Nanobody substitutions against the assimilatory nitrite reductase small subunit

The surface that the nanobody covered on the assimilatory nitrite reductase small subunit consisted mostly of strands near the N-terminus, together with a loop and a little helix. All structures and binding outcomes described here came from computation, and none was measured.

Target sequence: MNWLDICSLDEINPLGSRVVAGPKGDIAIFRAADDQVFALDDRCPHKGGPLSQGLIYGKRVACPLHNWQIELESGEAVAPDQGCAHRHPVRVENGRVLLGLDSVALCA

Starting nanobody: EVKLVESGGGLVQPGGSLRLSCAASGGTLEYYYVGWYRQTPGKQRDLVADISVFGGTNYGDSVKGRFTISRDNTKNTVYLQMNSLKPEDTAVYYCARASRYLIRPRPEDYAYWGQGTQVTVSS

Here is the predicted structure of the unmutated complex.
Amino acid sequence: MNWLDICSLDEINPLGSRVVAGPKGDIAIFRAADDQVFALDDRCPHKGGPLSQGLIYGKRVACPLHNWQIELESGEAVAPDQGCAHRHPVRVENGRVLLGLDSVALCA
Amino acid sequence: EVKLVESGGGLVQPGGSLRLSCAASGGTLEYYYVGWYRQTPGKQRDLVADISVFGGTNYGDSVKGRFTISRDNTKNTVYLQMNSLKPEDTAVYYCARASRYLIRPRPEDYAYWGQGTQVTVSS
């Protein structure tokens, strides 16, 4: 797997995100309060709203357009909603956020 | 140093069209987000549209469906096609390129700005 060095973790606010261009669309990289990072397609699975603009609660993000909650770890919509945002490999190494642009994990 | 030059602005009647161009020299646009912003006197610059490295586009709510951003990497140029122009679209339009490879910039993260081109929509 080829890891692309994107940015320092400090460039992503806690409970915030940054958007990175991917070949199949924008990718949102989220930073949880415990400094874990998650990468999902930057679109809500139902209507395509930008998840990066949503409010982060714990390990979930609320879509700003339709207020559906998406689990950051799995990319799946929280019940009773259905659907998912595809996950992308992401990790933090030596304070740097690394992203696997050529890999897509379908829903958990 | 990357230099951006906007062109294509002018006076147009409501309902008309203009095509703005942003040509770059001293560096490439190919691997960066490029955006169009507009500003009226006394106000902050507002995002009109941006385009990603891979051609993904994003538009401000007030222009969605009327404006189209595109890029031509062979000419090192980004365009803004503006249709169905309204008086509210009157502003100075600026082209900007991101400083970081692949990352969508926040408004404060643009490193290179053009000088601007005036668009005036009036009867």

Residues are numbered sequentially along each chain, without an antibody scheme. The starting design, which served as the first running best, could not be placed reliably on the target.

Ile103Tyr, in the binder's CDR3, decreased predicted affinity. Neither design had a dependable pose, so the cost of the larger, aromatic side chain could not be traced to a contact.

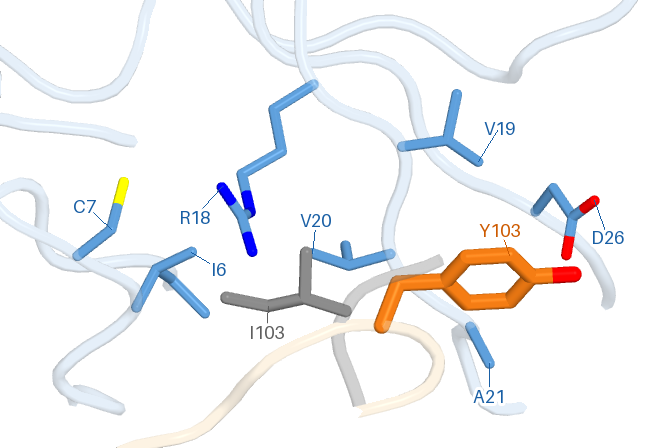
Ile103Tyr is shown with the old side chain gray, the new one orange, and target residues including Ile6, Arg18 and Val19 blue. Here and below, any dashes link polar atoms that lie close in one sampled model; the text counts only contacts that most of the models share.

Phe54Val, in CDR2, ranked lower than the start. It exchanged a ring for a small branched side chain, and the binding geometry remained uncertain.

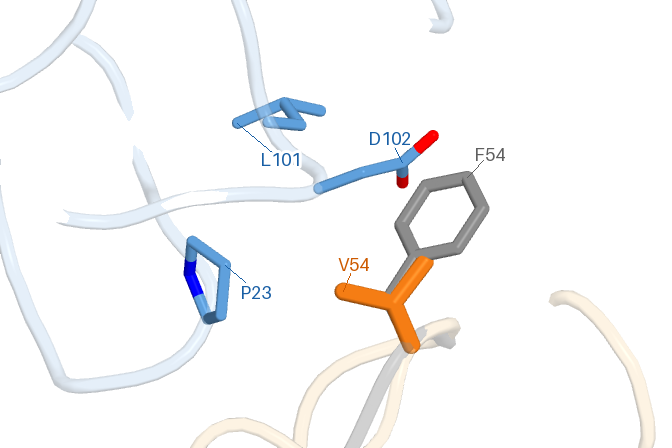
Phe54Val appears with target Pro23, Leu101 and Asp102, the old binder overlaid on the new pose.

With Arg106Asp, in CDR3, predicted affinity decreased. The substitution reversed a charge, but no trustworthy pose showed what either side chain faced.

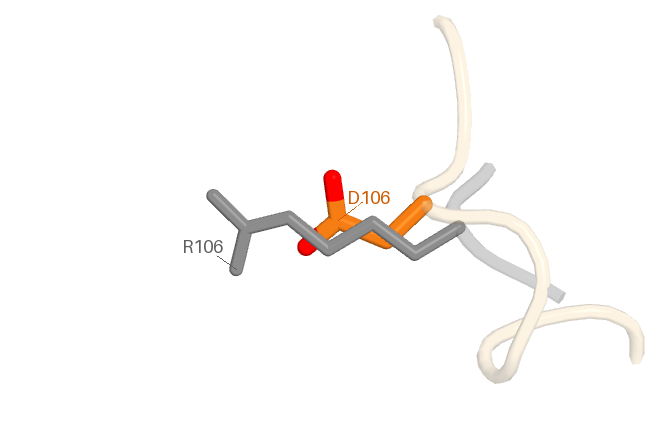
Arg106Asp appears with the old binder overlaid on the new pose and no target residue nearby.

Phe54Tyr ranked about level with the start and was not kept. Although placement was still unresolved, the contrast with valine suggested that the ring mattered.

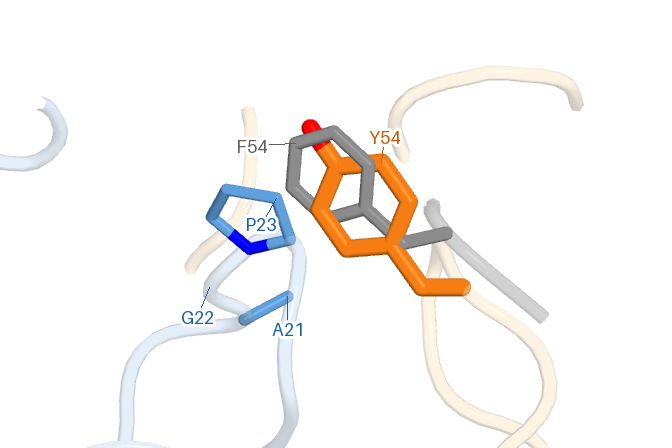
Phe54Tyr is shown beside target Ala21, Gly22 and Pro23.

Phe54Ile ranked lower. There were again no reliable contacts to interpret, but hydrophobicity alone seemed a poor replacement for an aromatic ring.

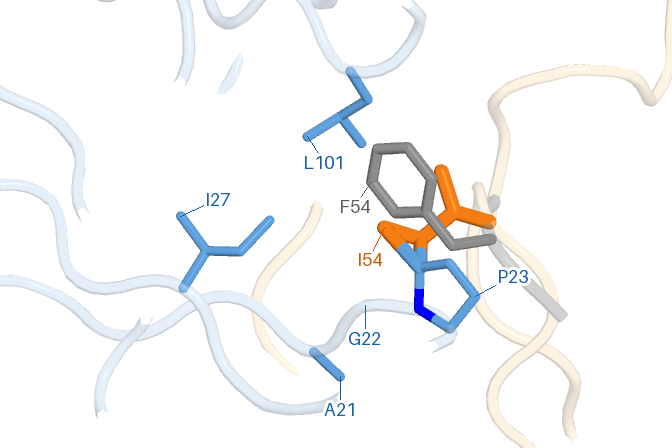
Phe54Ile appears near target Ala21, Gly22 and Pro23, the old binder overlaid on the new pose.

Asp109Leu, in CDR3, decreased predicted affinity. A carboxylate gave way to a nonpolar group, and the uncertain poses left the loss unexplained.

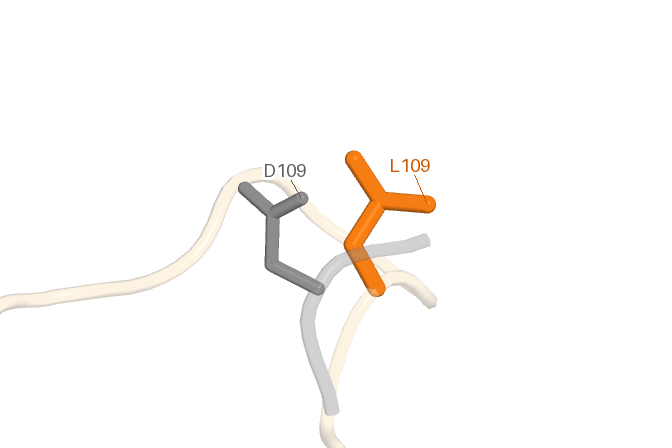
Asp109Leu appears with the old binder overlaid on the new pose and no target residue in range.

Ile103Leu increased predicted affinity and became the running best. The binder now had a well-defined pose, with Leu103 resting against target Arg18. Leucine branches one carbon farther from the backbone than isoleucine, which may have helped CDR3 settle against that target strand.

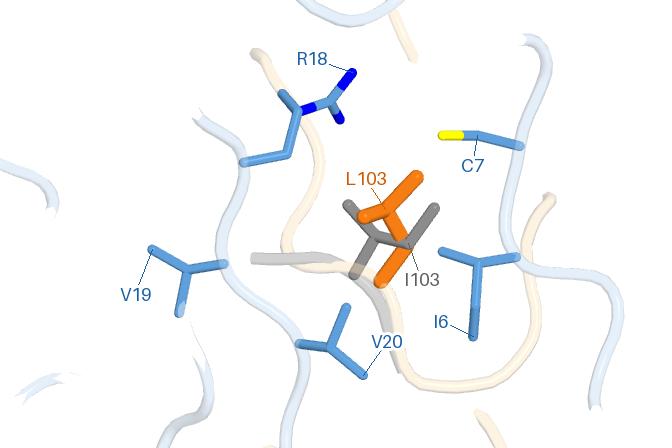
Ile103Leu is shown among target Ile6, Cys7, Arg18, Val19 and Val20.

Adding Asn58Tyr, in CDR2, left the ranking essentially unchanged, and it was not retained. The asparagine had no consistent partner and the tyrosine only grazed target Gln53, as might be expected at the rim of an interface.

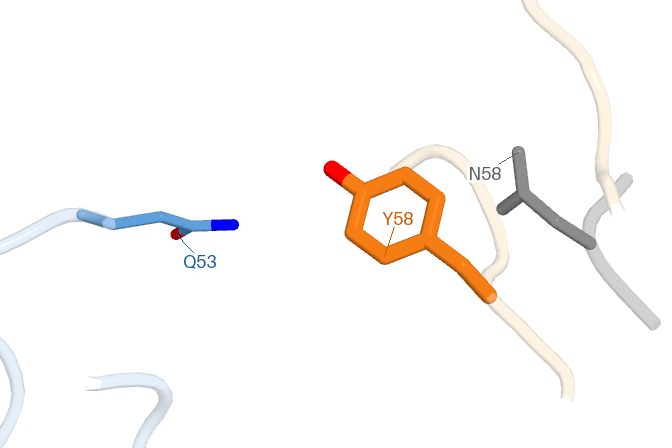
Asn58Tyr is shown beside target Gln53.

Phe54Ile, now tried on the Leu103 design, ranked far lower. Binder Phe54 had lain against target Ala21, Gly22 and Pro23, whereas the variant had no reliable pose. That stretch, where a strand runs into a loop, has little side-chain bulk and probably suited a flat ring better than a branched group.

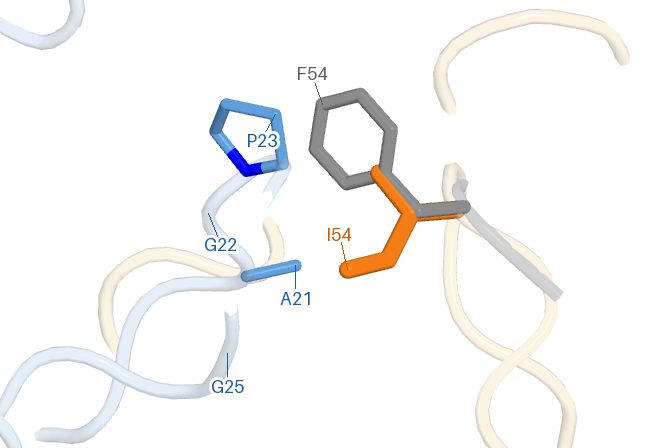
Phe54Ile is overlaid on the earlier pose, with target Ala21, Gly22, Pro23 and Gly25.

Arg100His, in CDR3, ranked higher and was carried forward. The arginine had formed a salt bridge with target Glu11 but also sat close to the positive charge of target Arg96. The shorter, mostly neutral histidine only brushed Glu11. Relief from repulsion may have outweighed the lost ion pair.

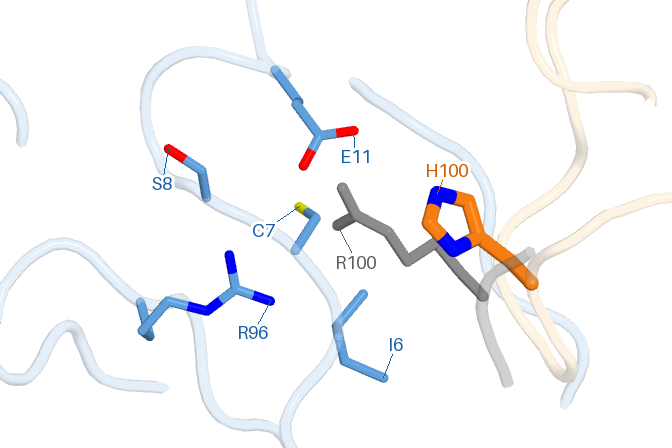
Arg100His is shown with target Ile6, Cys7, Ser8, Glu11 and Arg96.

Phe54Thr/Leu102Arg/Arg106Pro caused a large decrease in predicted affinity. Beforehand, binder Phe54 had covered target Ala21 through Pro23, Leu102 in CDR3 had shared a main-chain hydrogen bond with target Ala21, and Arg106 had leaned on target Arg18. The variant could not be placed with confidence. Losing the ring fitted earlier results, but the three effects could not be separated.

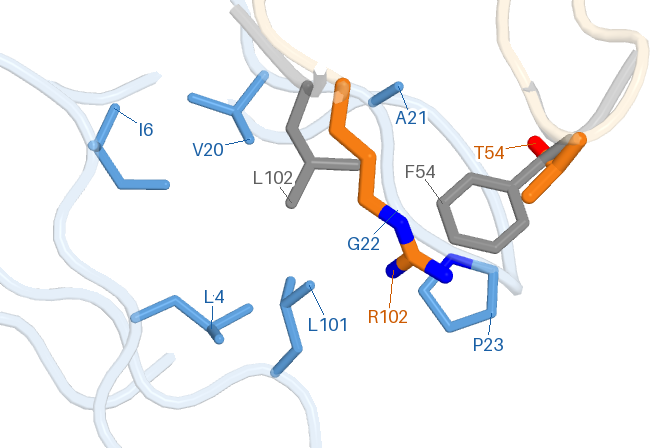
Leu102Arg and Phe54Thr are overlaid on the earlier pose, near target Leu4, Ile6 and Val20 through Pro23.

Arg106Glu ranked far below the running best. Binder Arg106 had packed against target Arg18 despite their like charges, so an acid might have looked complementary, yet the pose became uncertain. Arginines can stack through their flat guanidinium groups, and such packing may have mattered more than charge. This also fitted the earlier loss with aspartate.

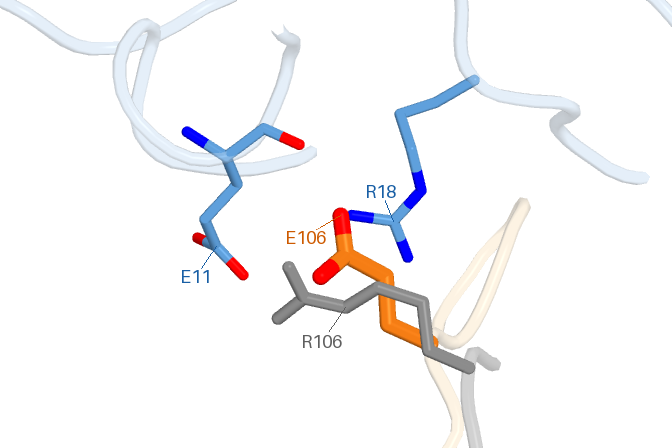
Arg106Glu is overlaid on the earlier pose, with target Glu11 and Arg18.

Pro105Gln, in CDR3, sharply decreased predicted affinity. The proline had made only glancing contact with target Arg18, but the variant lacked a dependable pose. So little contact could hardly explain the loss; the proline ring may instead have held the loop in a useful shape.

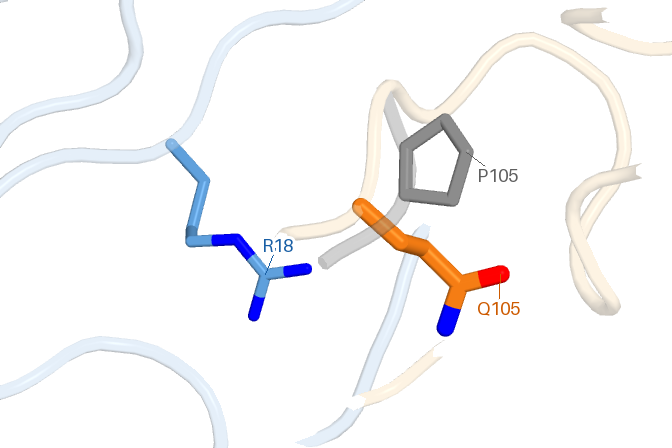
Pro105Gln is shown beside target Arg18.

With Tyr101Pro, also in CDR3, predicted affinity increased, giving a new running best. Neither residue touched the target consistently. However, neighboring binder His100 gained hydrogen bonds to the backbone of target Asp5 and Ile6 and packed against Ile6. Proline restricts backbone rotation and plausibly steered the histidine toward that strand.

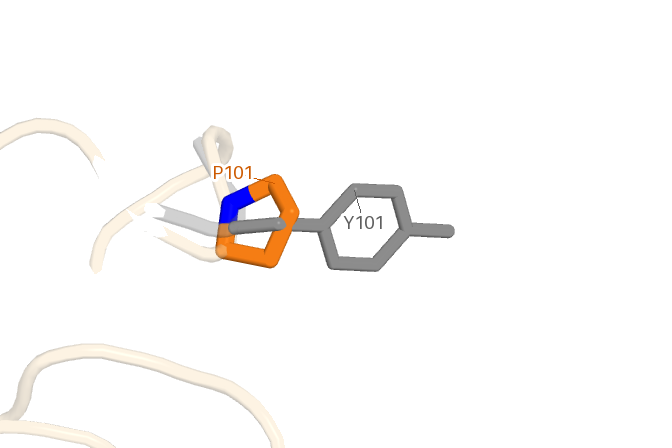
Tyr101Pro is shown with no target residue close enough to draw.

Arg104Leu, in CDR3, ranked far lower. Leucine preserved the backbone hydrogen bonds to target Arg18 and Val19 and the packing against Val19, but gave up the arginine's salt bridge to target Asp26. Binder His100 also lost its contacts with target Asp5 and Ile6, so the penalty may have reflected a wider disturbance of the loop as well as the missing charge.

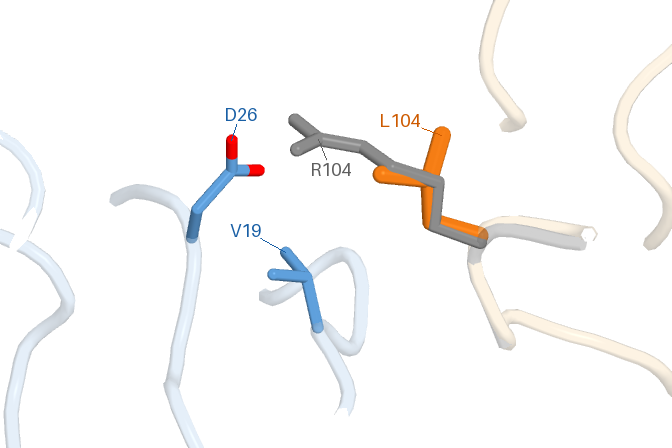
Arg104Leu is shown with target Val19 and Asp26.

Val53Pro/His100Arg/Leu103Ile greatly decreased predicted affinity. In CDR2, Pro53 met target Ala21 where valine had made no lasting contact, and binder Tyr33 gained hydrogen bonds to target Asp26 and the Ala21 backbone. Arg100 traded the histidine's contacts for a salt bridge with target Glu11, while approaching the like charge of target Arg18. Ile103 touched target Ile6 and Arg18 as leucine had. Binder Arg104 lost its backbone hydrogen bond to Arg18, and binder Asp109 no longer sat near Glu11. The gains evidently did not compensate, though no single substitution could be blamed.

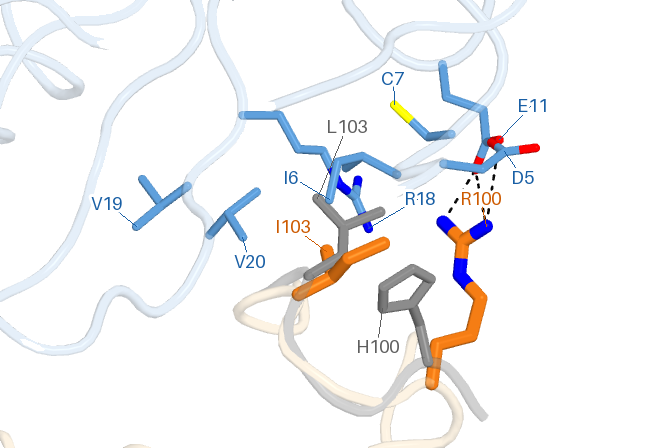
Leu103Ile and His100Arg appear among target residues including Asp5, Ile6, Glu11 and Arg18.

Leu103Ile alone also ranked far lower. Leucine had fitted against target Ile6 and Arg18, and with its isomer the binder had no reliable placement. This reversion was therefore sufficient for a large predicted loss, supporting the inference that side-chain shape mattered here.

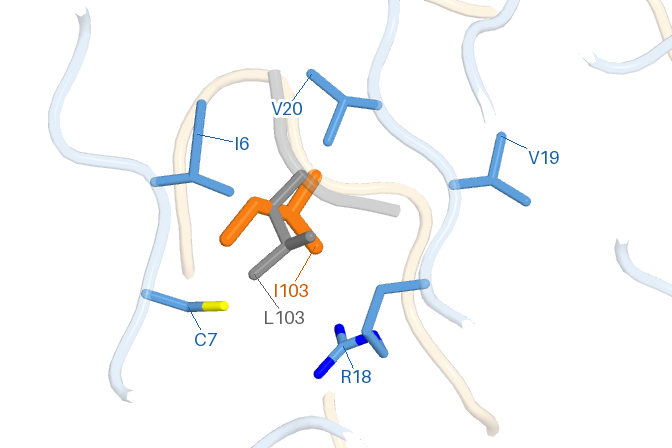
Leu103Ile is shown with target Ile6, Cys7, Arg18, Val19 and Val20.

Phe54Tyr/Asn58Tyr/Ala98Ser ranked higher and became the running best. Tyr54 covered target Ala21, Gly22 and Pro23 as phenylalanine had, residue 58 skimmed target Gln53 before and after, and residue 98 in CDR3 had no steady partner in either form. Binder Arg104 lost its salt bridge to target Asp26, suggesting that this pair was dispensable. The contacts did not explain the gain. Each tyrosine had been neutral alone in an earlier design and Ala98Ser was never isolated, so the credit belonged to the combination.

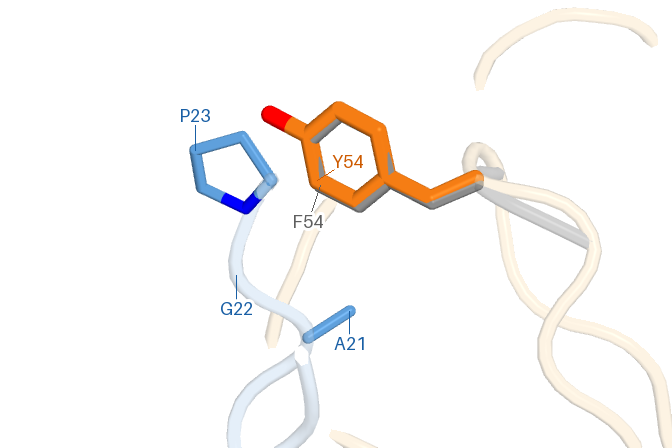
Phe54Tyr is shown against target Ala21, Gly22 and Pro23.

That variant was the best overall, carrying Phe54Tyr/Asn58Tyr/Ala98Ser/Arg100His/Tyr101Pro/Ile103Leu. It ranked far higher than the start, and its interface was predicted with confidence.

Final nanobody: EVKLVESGGGLVQPGGSLRLSCAASGGTLEYYYVGWYRQTPGKQRDLVADISVYGGTYYGDSVKGRFTISRDNTKNTVYLQMNSLKPEDTAVYYCARSSHPLLRPRPEDYAYWGQGTQVTVSS

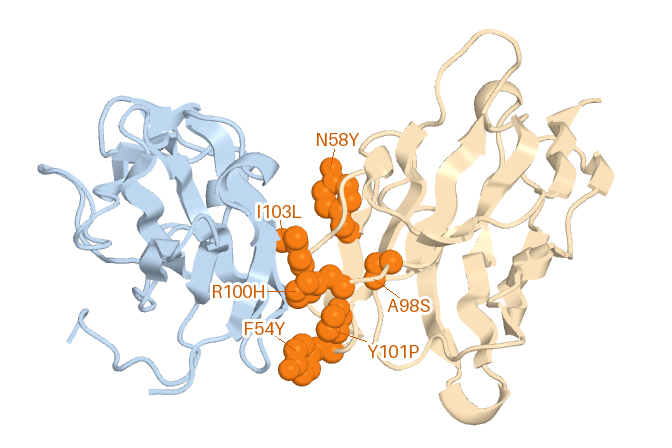
The final complex is shown with the target pale blue, the binder pale orange, and side chains differing from the start as orange spheres.

The predictions favored a CDR3 that paired with the target's strand, through main-chain hydrogen bonds from binder Leu102 to target Ala21 and from binder Arg104 to target Val19. Around that pairing, they favored leucine at binder position 103, against target Ile6, Cys7 and Arg18, and histidine at 100, reaching the backbone of target Asp5 and Ile6. Target Arg18 also packed with binder Arg106 and formed a salt bridge with binder Asp109, an acid tolerated close to target Glu11. Prolines were preferred at binder positions 101 and 105, probably for loop shape. Outside CDR3, the predictions favored phenylalanine or tyrosine at 54 over target Ala21 through Pro23, with Tyr33 of CDR1 also resting on Ala21.

The substitutions to avoid, according to the predictions, were valine or isoleucine at binder position 54, isoleucine or tyrosine at 103, leucine at 104 or 109, glutamine at 105, and an acid at 106. Charge pairing alone was a poor guide on this surface, since predicted affinity twice increased while a salt bridge disappeared.